# Mutating an antibody Fv against Brachionus dihydrofolate reductase

The target was dihydrofolate reductase from Brachionus: MSDVKLNAIAAMCDQNKGIGIKNQLPWSISEDAEYFLKVVKTTANKSKINAVIIGTNTWKSIPVQERPISPCLNVIISSKETNESLEYSQSADPKKILISRSINEAMIIIREKYSNTVESIYAIGGTRIYKEAMDSKFFNRFYLTRIFGSFNCDTFIEPKNFLDGFKKVDTSNLEKEEKMFNVTLNMLKSDPITGVSYIFEVYEKI

The starting binder was an antibody Fv: VH: EVQLVQSGAEVKKPGASVKVSCKASGYEFDLYFIYWVRQAPGQGLEWIGEIDPSDGETNFNEKFKSRATLTVDTSTSTAYLELSSLRSEDTAVYYCARRFREYYWGQGTLVTVSS VL: DIQMTQSPSSLSASVGDRVTITCKASQNIGNNLAWFQQKPGKAPKGLIYSTFILQSGVPSRFSGSGSGTDFTLTISSLQPEDFATYYCQQTYSYPSTFGQGTKVEIK

A model of the two together, with the target as the first chain:
Amino acid sequence: MSDVKLNAIAAMCDQNKGIGIKNQLPWSISEDAEYFLKVVKTTANKSKINAVIIGTNTWKSIPVQERPISPCLNVIISSKETNESLEYSQSADPKKILISRSINEAMIIIREKYSNTVESIYAIGGTRIYKEAMDSKFFNRFYLTRIFGSFNCDTFIEPKNFLDGFKKVDTSNLEKEEKMFNVTLNMLKSDPITGVSYIFEVYEKI
Amino acid sequence: EVQLVQSGAEVKKPGASVKVSCKASGYEFDLYFIYWVRQAPGQGLEWIGEIDPSDGETNFNEKFKSRATLTVDTSTSTAYLELSSLRSEDTAVYYCARRFREYYWGQGTLVTVSS
Amino acid sequence: DIQMTQSPSSLSASVGDRVTITCKASQNIGNNLAWFQQKPGKAPKGLIYSTFILQSGVPSRFSGSGSGTDFTLTISSLQPEDFATYYCQQTYSYPSTFGQGTKVEIK
Repeated sequence: MSDVKLNAIAAMCDQNKGIGIKNQLPWSISEDAEYFLKVVKTTANKSKINAVIIGTNTWKSIPVQERPISPCLNVIISSKETNESLEYSQSADPKKILISRSINEAMIIIREKYSNTVESIYAIGGTRIYKEAMDSKFFNRFYLTRIFGSFNCDTFIEPKNFLDGFKKVDTSNLEKEEKMFNVTLNMLKSDPITGVSYIFEVYEKI
Repeated sequence: EVQLVQSGAEVKKPGASVKVSCKASGYEFDLYFIYWVRQAPGQGLEWIGEIDPSDGETNFNEKFKSRATLTVDTSTSTAYLELSSLRSEDTAVYYCARRFREYYWGQGTLVTVSS
Repeated sequence: DIQMTQSPSSLSASVGDRVTITCKASQNIGNNLAWFQQKPGKAPKGLIYSTFILQSGVPSRFSGSGSGTDFTLTISSLQPEDFATYYCQQTYSYPSTFGQGTKVEIK
């Protein structure tokens, strides 16, 4: 019950499972951007913070002045990077940046050294990080924005049938999340300017 | 919809201070940095600094660091810029803006410094 | 400080023209570049972030390209409402800095 579990959050083109193009999102949807921030930044216990787990390509796609994602503990998964080789905000607290060689190593460190500090852990991409997270014995929930339409993508969640191992969490079991994030889940939404439709959903491993 | 509504125009004498407000609506205020930019008449844009509403941490352009103060009031979703020891070259339109992926700007506040 | 240099400083164009504005950084900034439109007496309006991602509500005739030090804003078919001044901004290093602006005028 005090064991911190691994989650993932992604926005995905439902048609092709695409999550990016040229290391950036293929869309710009303000409510989805805000949903991301709400999920990764909000804690039930205000004395705690969340952690995010990030691959190097996703790290580099974040504007330098927005790295690390504050107030989160940012865990970069890399065998090559060092604190000196990472680029991040000049004002950042370097104690909020951790480099780990694998998600399993990161989970052990967080559960041993940060159990009183970190409330929730979110893998935030890319493809390799999502796959490693879903394969982890620590994996719990996938917070997934399904975006409808056709989008040109060069980066995907893999395998394309990854949801076969998950079930969608019913709205009746999401009351805490809806209140905590001030959001409506499992409801079809539309961007008022572009008309792009999307749904915020939560998936659990079977 | 995202809106940033700033306080009205100010006329000040050299040596005075000014405090400009920026009231945010249409989003969760404490999730996004607020930054401040000014534009002198007929000139380009100059970044003053920024504030994280979640913890009050600030970053400043060194040019302004000794005279500028950035604060927020999360209960009213309002950001403030205070600039002290005003000079005539501080005459400008002052803008607040919200950053994270998409950029939204306030309408601007003209501050005129004249003797 | 990173200097951002726009060219041209002004240009004249007709409705329907293709317009290209460039922005050059004094050092490599990756993709940490945004574009803004400003009309006289109005606040800047966000157009593009991360070099090429259109902000929601921005018409598809606007596009951004480039990386590193050389960046381009393109308006594929100029419309009457596009006559304005355009600015680039780097978000790589503090202090964040802007180009001096490019004024697009009606011919």

The heavy chain met a target helix carrying Ala33, Glu34 and Leu37, while the light chain lay against loops around Gln24, Val64 and Glu87. Numbering is sequential along each chain; binder residues are marked heavy or light, and all others belong to the target. Each step mutated the working design, the best so far. All structures and outcomes were computed, and remain predictions untested by experiment.

## 1. Heavy Y32I

Heavy Tyr32, in CDR-H1, hydrogen-bonded to Glu34 and packed against Glu34 and Leu37. The predicted effect of Y32I was a large loss of affinity. No reliable pose emerged, perhaps because isoleucine lacks both the ring and the hydroxyl.

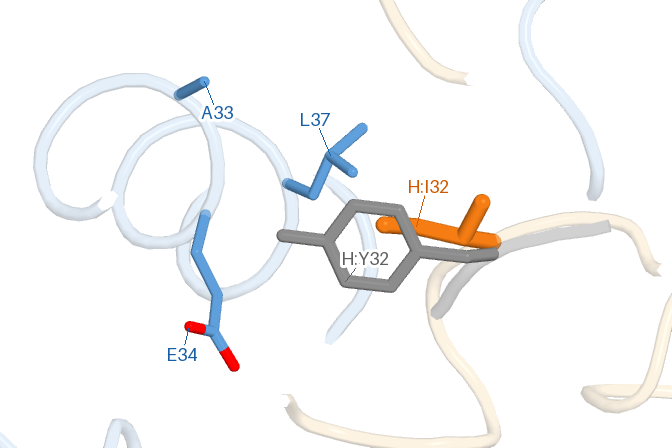
Heavy Y32I near Ala33, Glu34 and Leu37, with the old side chain gray, the new orange and target residues blue. Here and below, any dashes link polar atoms that lie close in one sampled model; the discussion ignores those that don't recur across predictions.

## 2. Heavy R101H

Heavy Arg101, in CDR-H3, rested against Leu25 and Ala33. With R101H in place, modelled binding was much weaker. The complex was left uncertain; histidine may not reproduce arginine's long, flexible reach.

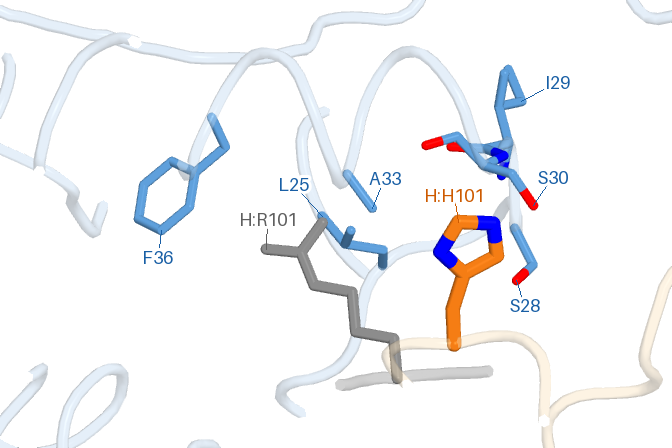
Heavy R101H, overlaid on the earlier pose, near Leu25 and Ala33.

## 3. Heavy F100Y + light Y94S + S96K

Heavy Phe100 packed against Ala33, Phe36 and Leu37. In CDR-L3, light Tyr94 lay against Gln65 and Gln90, and light Ser96 grazed Gln65. The variant's predicted association was strongly disfavored, and it had no dependable pose. A hydroxyl in a nonpolar patch, a lost ring or an added charge could each have been responsible.

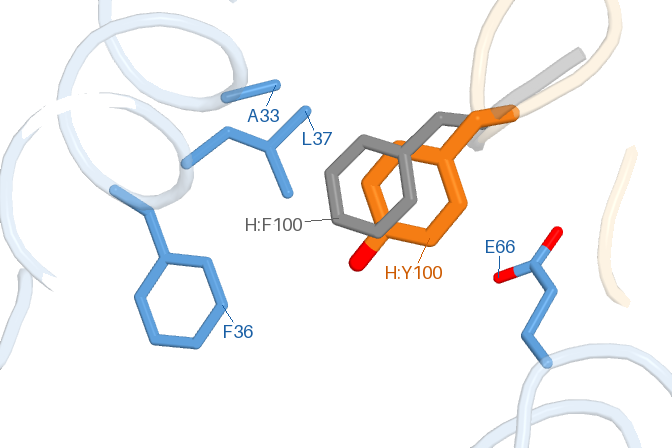
Heavy F100Y, overlaid on the earlier pose, near Ala33, Phe36 and Leu37.

## 4. Light N32F + I53L + Y92R

Light Asn32 hydrogen-bonded to the Val64 backbone, and light Ile53 touched Gln24. Light Tyr92 packed against Val64 and Glu87, hydrogen-bonding to the latter. The model suggested that these mutations left affinity far lower. It could not place the binder confidently, and no single mutation could be blamed.

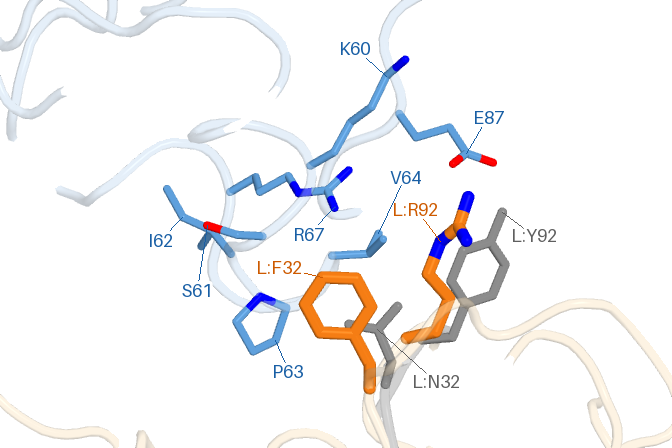
Light N32F + Y92R, overlaid on the earlier pose, near Pro63, Val64 and Glu87.

## 5. Heavy E102Q

Heavy Glu102, in CDR-H3, hydrogen-bonded to Ser28 and Ser30. E102Q probably brought a large loss in predicted affinity. Glutamine kept only the bond to Ser28, while heavy Arg99 lost Gln65 and heavy Phe100 lost Phe36. A carboxylate, which accepts hydrogen bonds at both oxygens, may have been needed to bridge the serines and seat the loop.

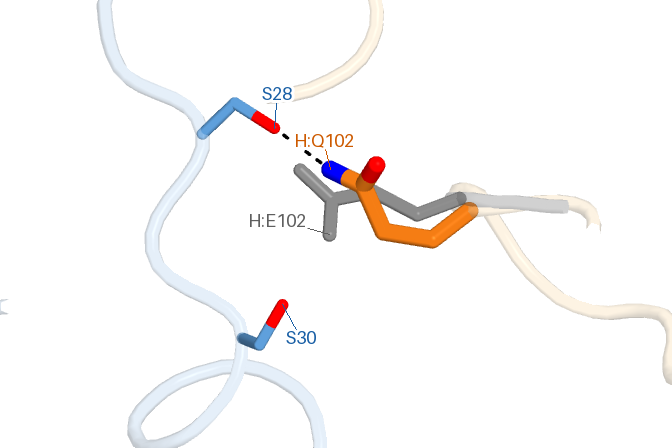
Heavy E102Q beside Ser28 and Ser30.

## 6. Heavy E102M

The same serine-bridging glutamate was changed to methionine. With E102M, the binder was expected to bind much worse. No credible pose resulted, consistent with a thioether being a poor partner for hydroxyls.

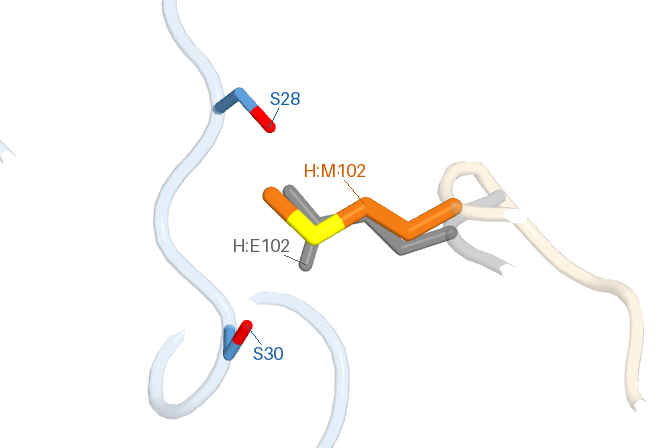
Heavy E102M beside Ser28 and Ser30.

## 7. Light T91R

Light Thr91, in CDR-L3, only brushed Pro63, Val64 and Gln65. For T91R, computed association was heavily disfavored relative to the working design. The pose was unresolved; there may have been too little room for arginine.

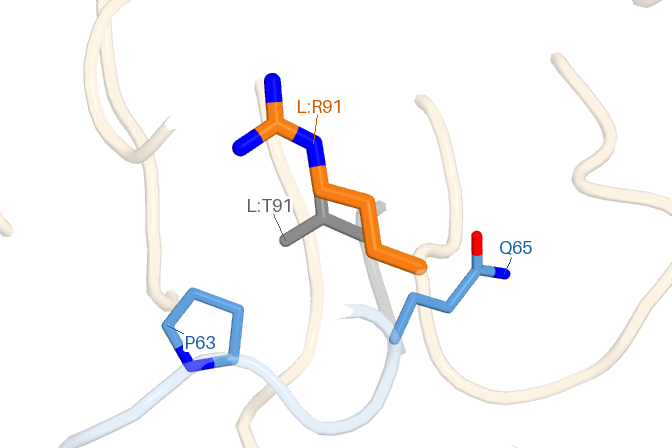
Light T91R near Pro63 and Gln65.

## 8. Light S50L

Light Ser50, in CDR-L2, made glancing contact with Gln24. The model put affinity far lower after S50L. It found no convincing arrangement, possibly because leucine crowded a polar spot suited to a small residue.

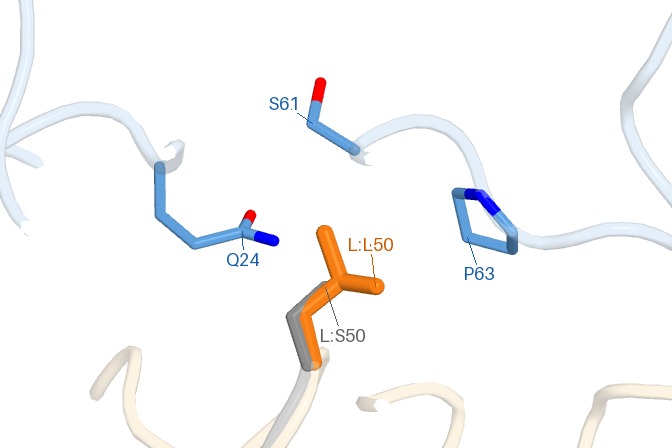
Light S50L, overlaid on the earlier pose, near Gln24, Ser61 and Pro63.

## 9. Heavy R101W + E102H + light S93I

Heavy Arg101 touched Leu25 and Ala33, heavy Glu102 bonded to Ser28 and Ser30, and the backbone of light Ser93 bonded to Gln65. The predicted result was a steep drop in affinity, without a reliable pose. Both heavy positions had already resisted change, so the contribution of light S93I remained unknown.

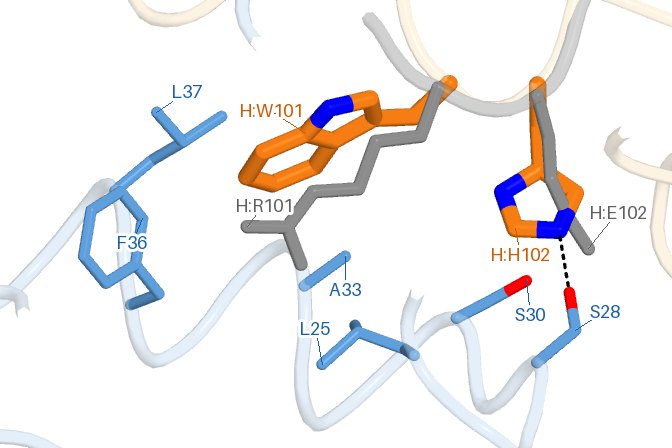
Heavy R101W + E102H near Leu25, Ser28, Ser30 and Ala33.

## 10. Heavy L31F

Heavy Leu31 nestled among Glu34, Leu37, Lys38 and Lys41, its backbone hydrogen-bonded to Lys41. With L31F in place, modelled binding was much poorer. The binder could not be confidently positioned, suggesting that this helical surface fitted leucine better than a rigid ring.

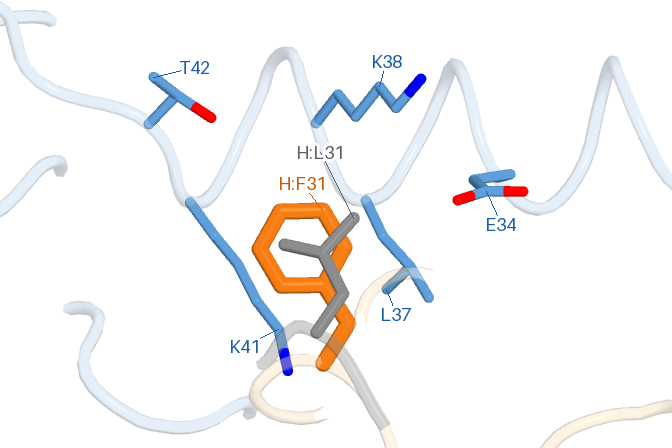
Heavy L31F near Glu34, Leu37, Lys38 and Lys41.

## 11. Light F52I

Light Phe52, in CDR-L2, lay against Lys22 and Gln24. For F52I, predicted association was on par with the working design, which was retained. Isoleucine kept Gln24 but lost Lys22, implying that the lysine contact mattered little.

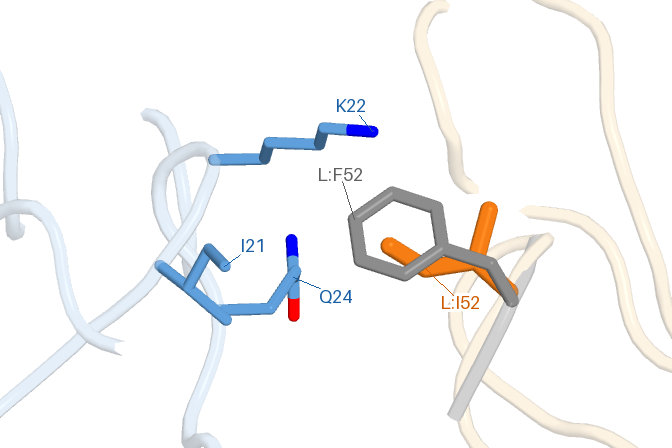
Light F52I near Ile21, Lys22 and Gln24.

## 12. Heavy F100P

Heavy Phe100 covered the nonpolar patch of Ala33, Phe36 and Leu37. The model suggested that F100P left affinity far lower. No trustworthy pose was obtained; proline removes the aromatic surface and may also have distorted CDR-H3.

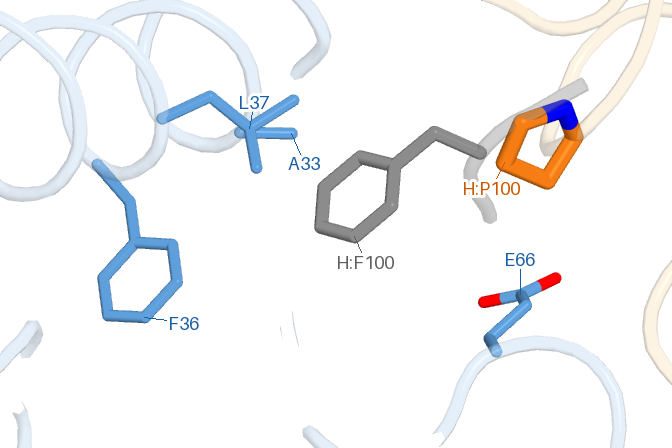
Heavy F100P near Ala33, Phe36 and Leu37.

## 13. Heavy E57K

Heavy Glu57, in CDR-H2, had no steady contact with the target. The predicted effect of E57K was a gain in affinity, and the variant became the working design. Lysine just reached Asp93, so the charge reversal may have replaced repulsion with loose attraction.

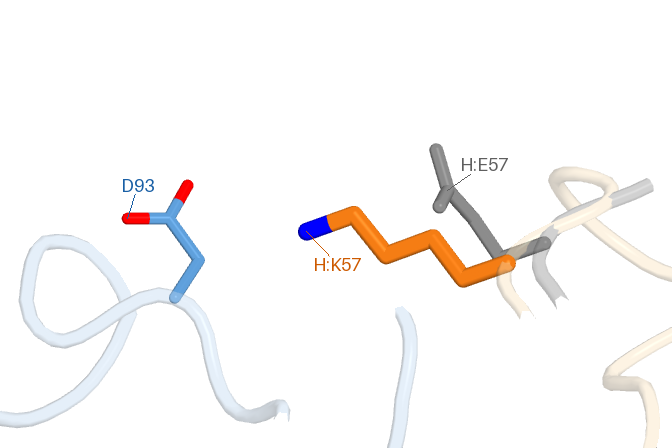
Heavy E57K near Asp93.

## 14. Heavy L31E + light Y49T + Y94F

Heavy Leu31 sat against Leu37, Lys38 and Lys41, and framework residue light Tyr49 hydrogen-bonded to Ser28. Light Tyr94 packed against Gln65 and Gln90, bonding to Ser89 and the Gln65 backbone. With these mutations, expected binding was much worse, and the pose was indeterminate. Lost leucine packing or lost tyrosine hydrogen bonds could have explained this.

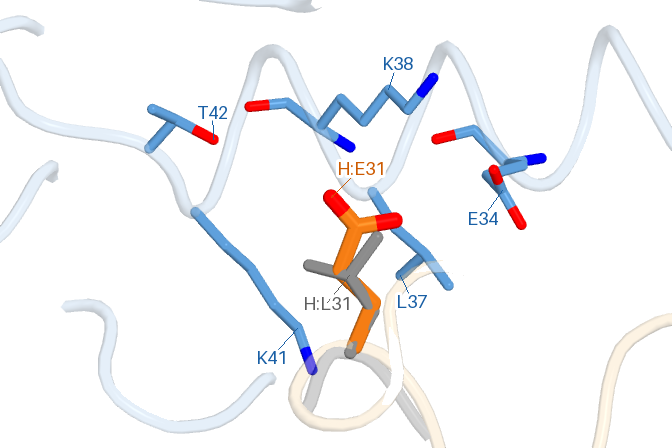
Heavy L31E, overlaid on the earlier pose, near Leu37, Lys38 and Lys41.

## 15. Light N31I + N32F + Y92R

In CDR-L1, light Asn31 had no steady contact, and light Asn32 now only skimmed Ile62, Pro63 and Val64. Light Tyr92 still touched Val64 and bonded to Glu87. The variant's computed association was favored, and all three mutations were carried forward.

Light Ile31 packed against Gln24, and light Phe32 against Ser61, Ile62 and Pro63. Light Arg92 kept Val64 and formed a salt bridge with Glu87, although heavy Glu28 lost Lys38. Added packing and charge pairing plausibly helped. However, light N32F + Y92R had also appeared in step 4, alongside light I53L and without light N31I or heavy E57K, so their value apparently depended on context.

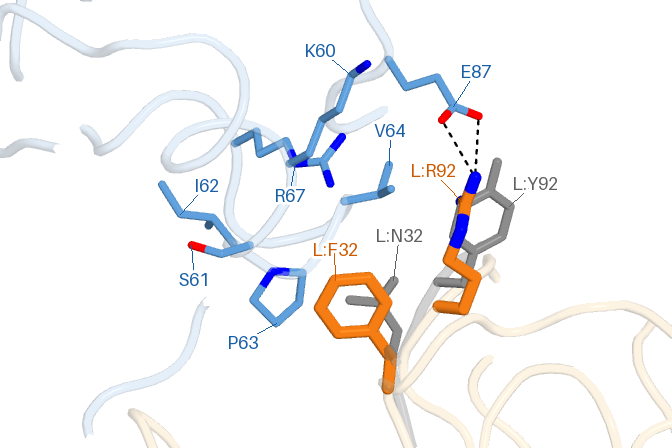
Light N32F + Y92R near Ser61, Ile62, Pro63, Val64 and Glu87.

## 16. Heavy P53V

Heavy Pro53, in CDR-H2, made no steady target contact. The model placed affinity higher after P53V, which joined the working design. Valine made no steady contact either, but heavy Phe33 gained packing against Glu66 and heavy Lys57 against Ser91, while heavy Asp52 lost its bond to Ser70. Removing proline may have let the loop resettle, though the contacts offered no direct explanation.

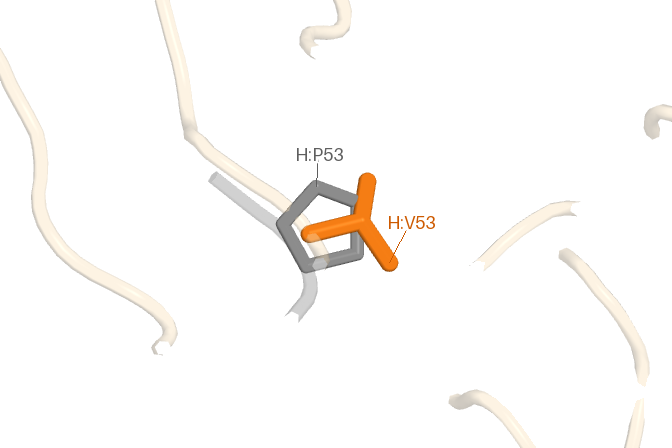
Heavy P53V, with no target residue close enough to be drawn.

## 17. Heavy Y32M

Heavy Tyr32 still bonded to Glu34 and packed against Glu34 and Leu37. Y32M gave a large predicted loss of affinity and was not kept. Methionine retained only Leu37. Heavy Lys57 lost Ser91, and heavy Asn59 lost its bonds to Ser89 and the Ser91 backbone. New contacts, including a salt bridge from heavy Glu28 to Lys38, evidently did not compensate. As in step 1, tyrosine's hold on Glu34 appeared important.

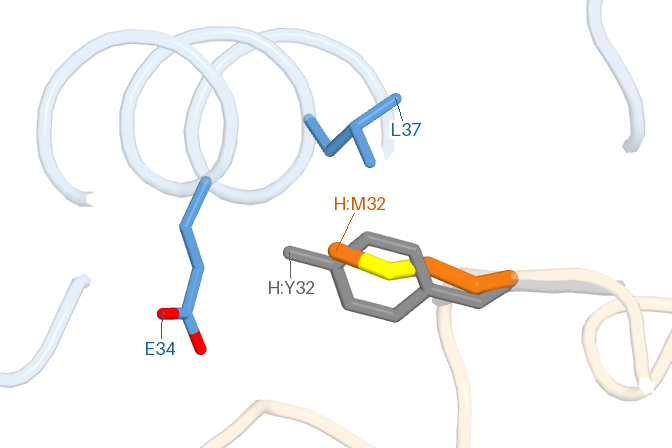
Heavy Y32M near Glu34 and Leu37.

The best design overall came from step 16 and carried heavy P53V + E57K and light N31I + N32F + Y92R. Its interface was confidently modelled, and its predicted binding far exceeded that of the starting Fv.

The final sequence was: VH: EVQLVQSGAEVKKPGASVKVSCKASGYEFDLYFIYWVRQAPGQGLEWIGEIDVSDGKTNFNEKFKSRATLTVDTSTSTAYLELSSLRSEDTAVYYCARRFREYYWGQGTLVTVSS VL: DIQMTQSPSSLSASVGDRVTITCKASQNIGIFLAWFQQKPGKAPKGLIYSTFILQSGVPSRFSGSGSGTDFTLTISSLQPEDFATYYCQQTRSYPSTFGQGTKVEIK

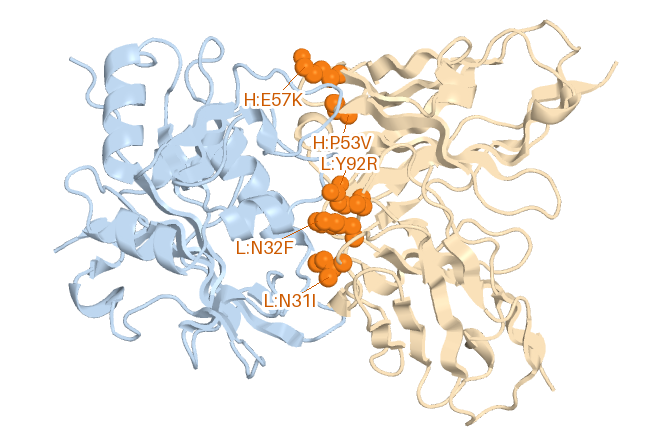
The final complex, with the target pale blue, the binder pale orange and side chains differing from the start as orange spheres.

## What the target wants from a binder

Along the target helix, the predictions favored the original residues: leucine at heavy 31 against Leu37, Lys38 and Lys41, tyrosine at heavy 32 for Glu34, and phenylalanine at heavy 100 over Ala33, Phe36 and Leu37. They also favored arginine at heavy 101 beside Ala33 and a carboxylate at heavy 102 between Ser28 and Ser30. Even conservative changes here were disfavored.

Predicted gains came around the target loops and within CDR-H2. The model preferred lysine at heavy 57 near Asp93 and valine at heavy 53, whose effect seemed indirect. It favored, as a set, nonpolar side chains at light 31 and 32 against Gln24 and Ser61 to Pro63, with arginine at light 92 opposite Glu87. Light 52 tolerated isoleucine.

The predictions argued against bulky replacements at light 50 and 91, although the original residues had seemed to contribute little. They also supported keeping the tyrosines at light 49 and 94, with less certainty, because these were changed only in combination.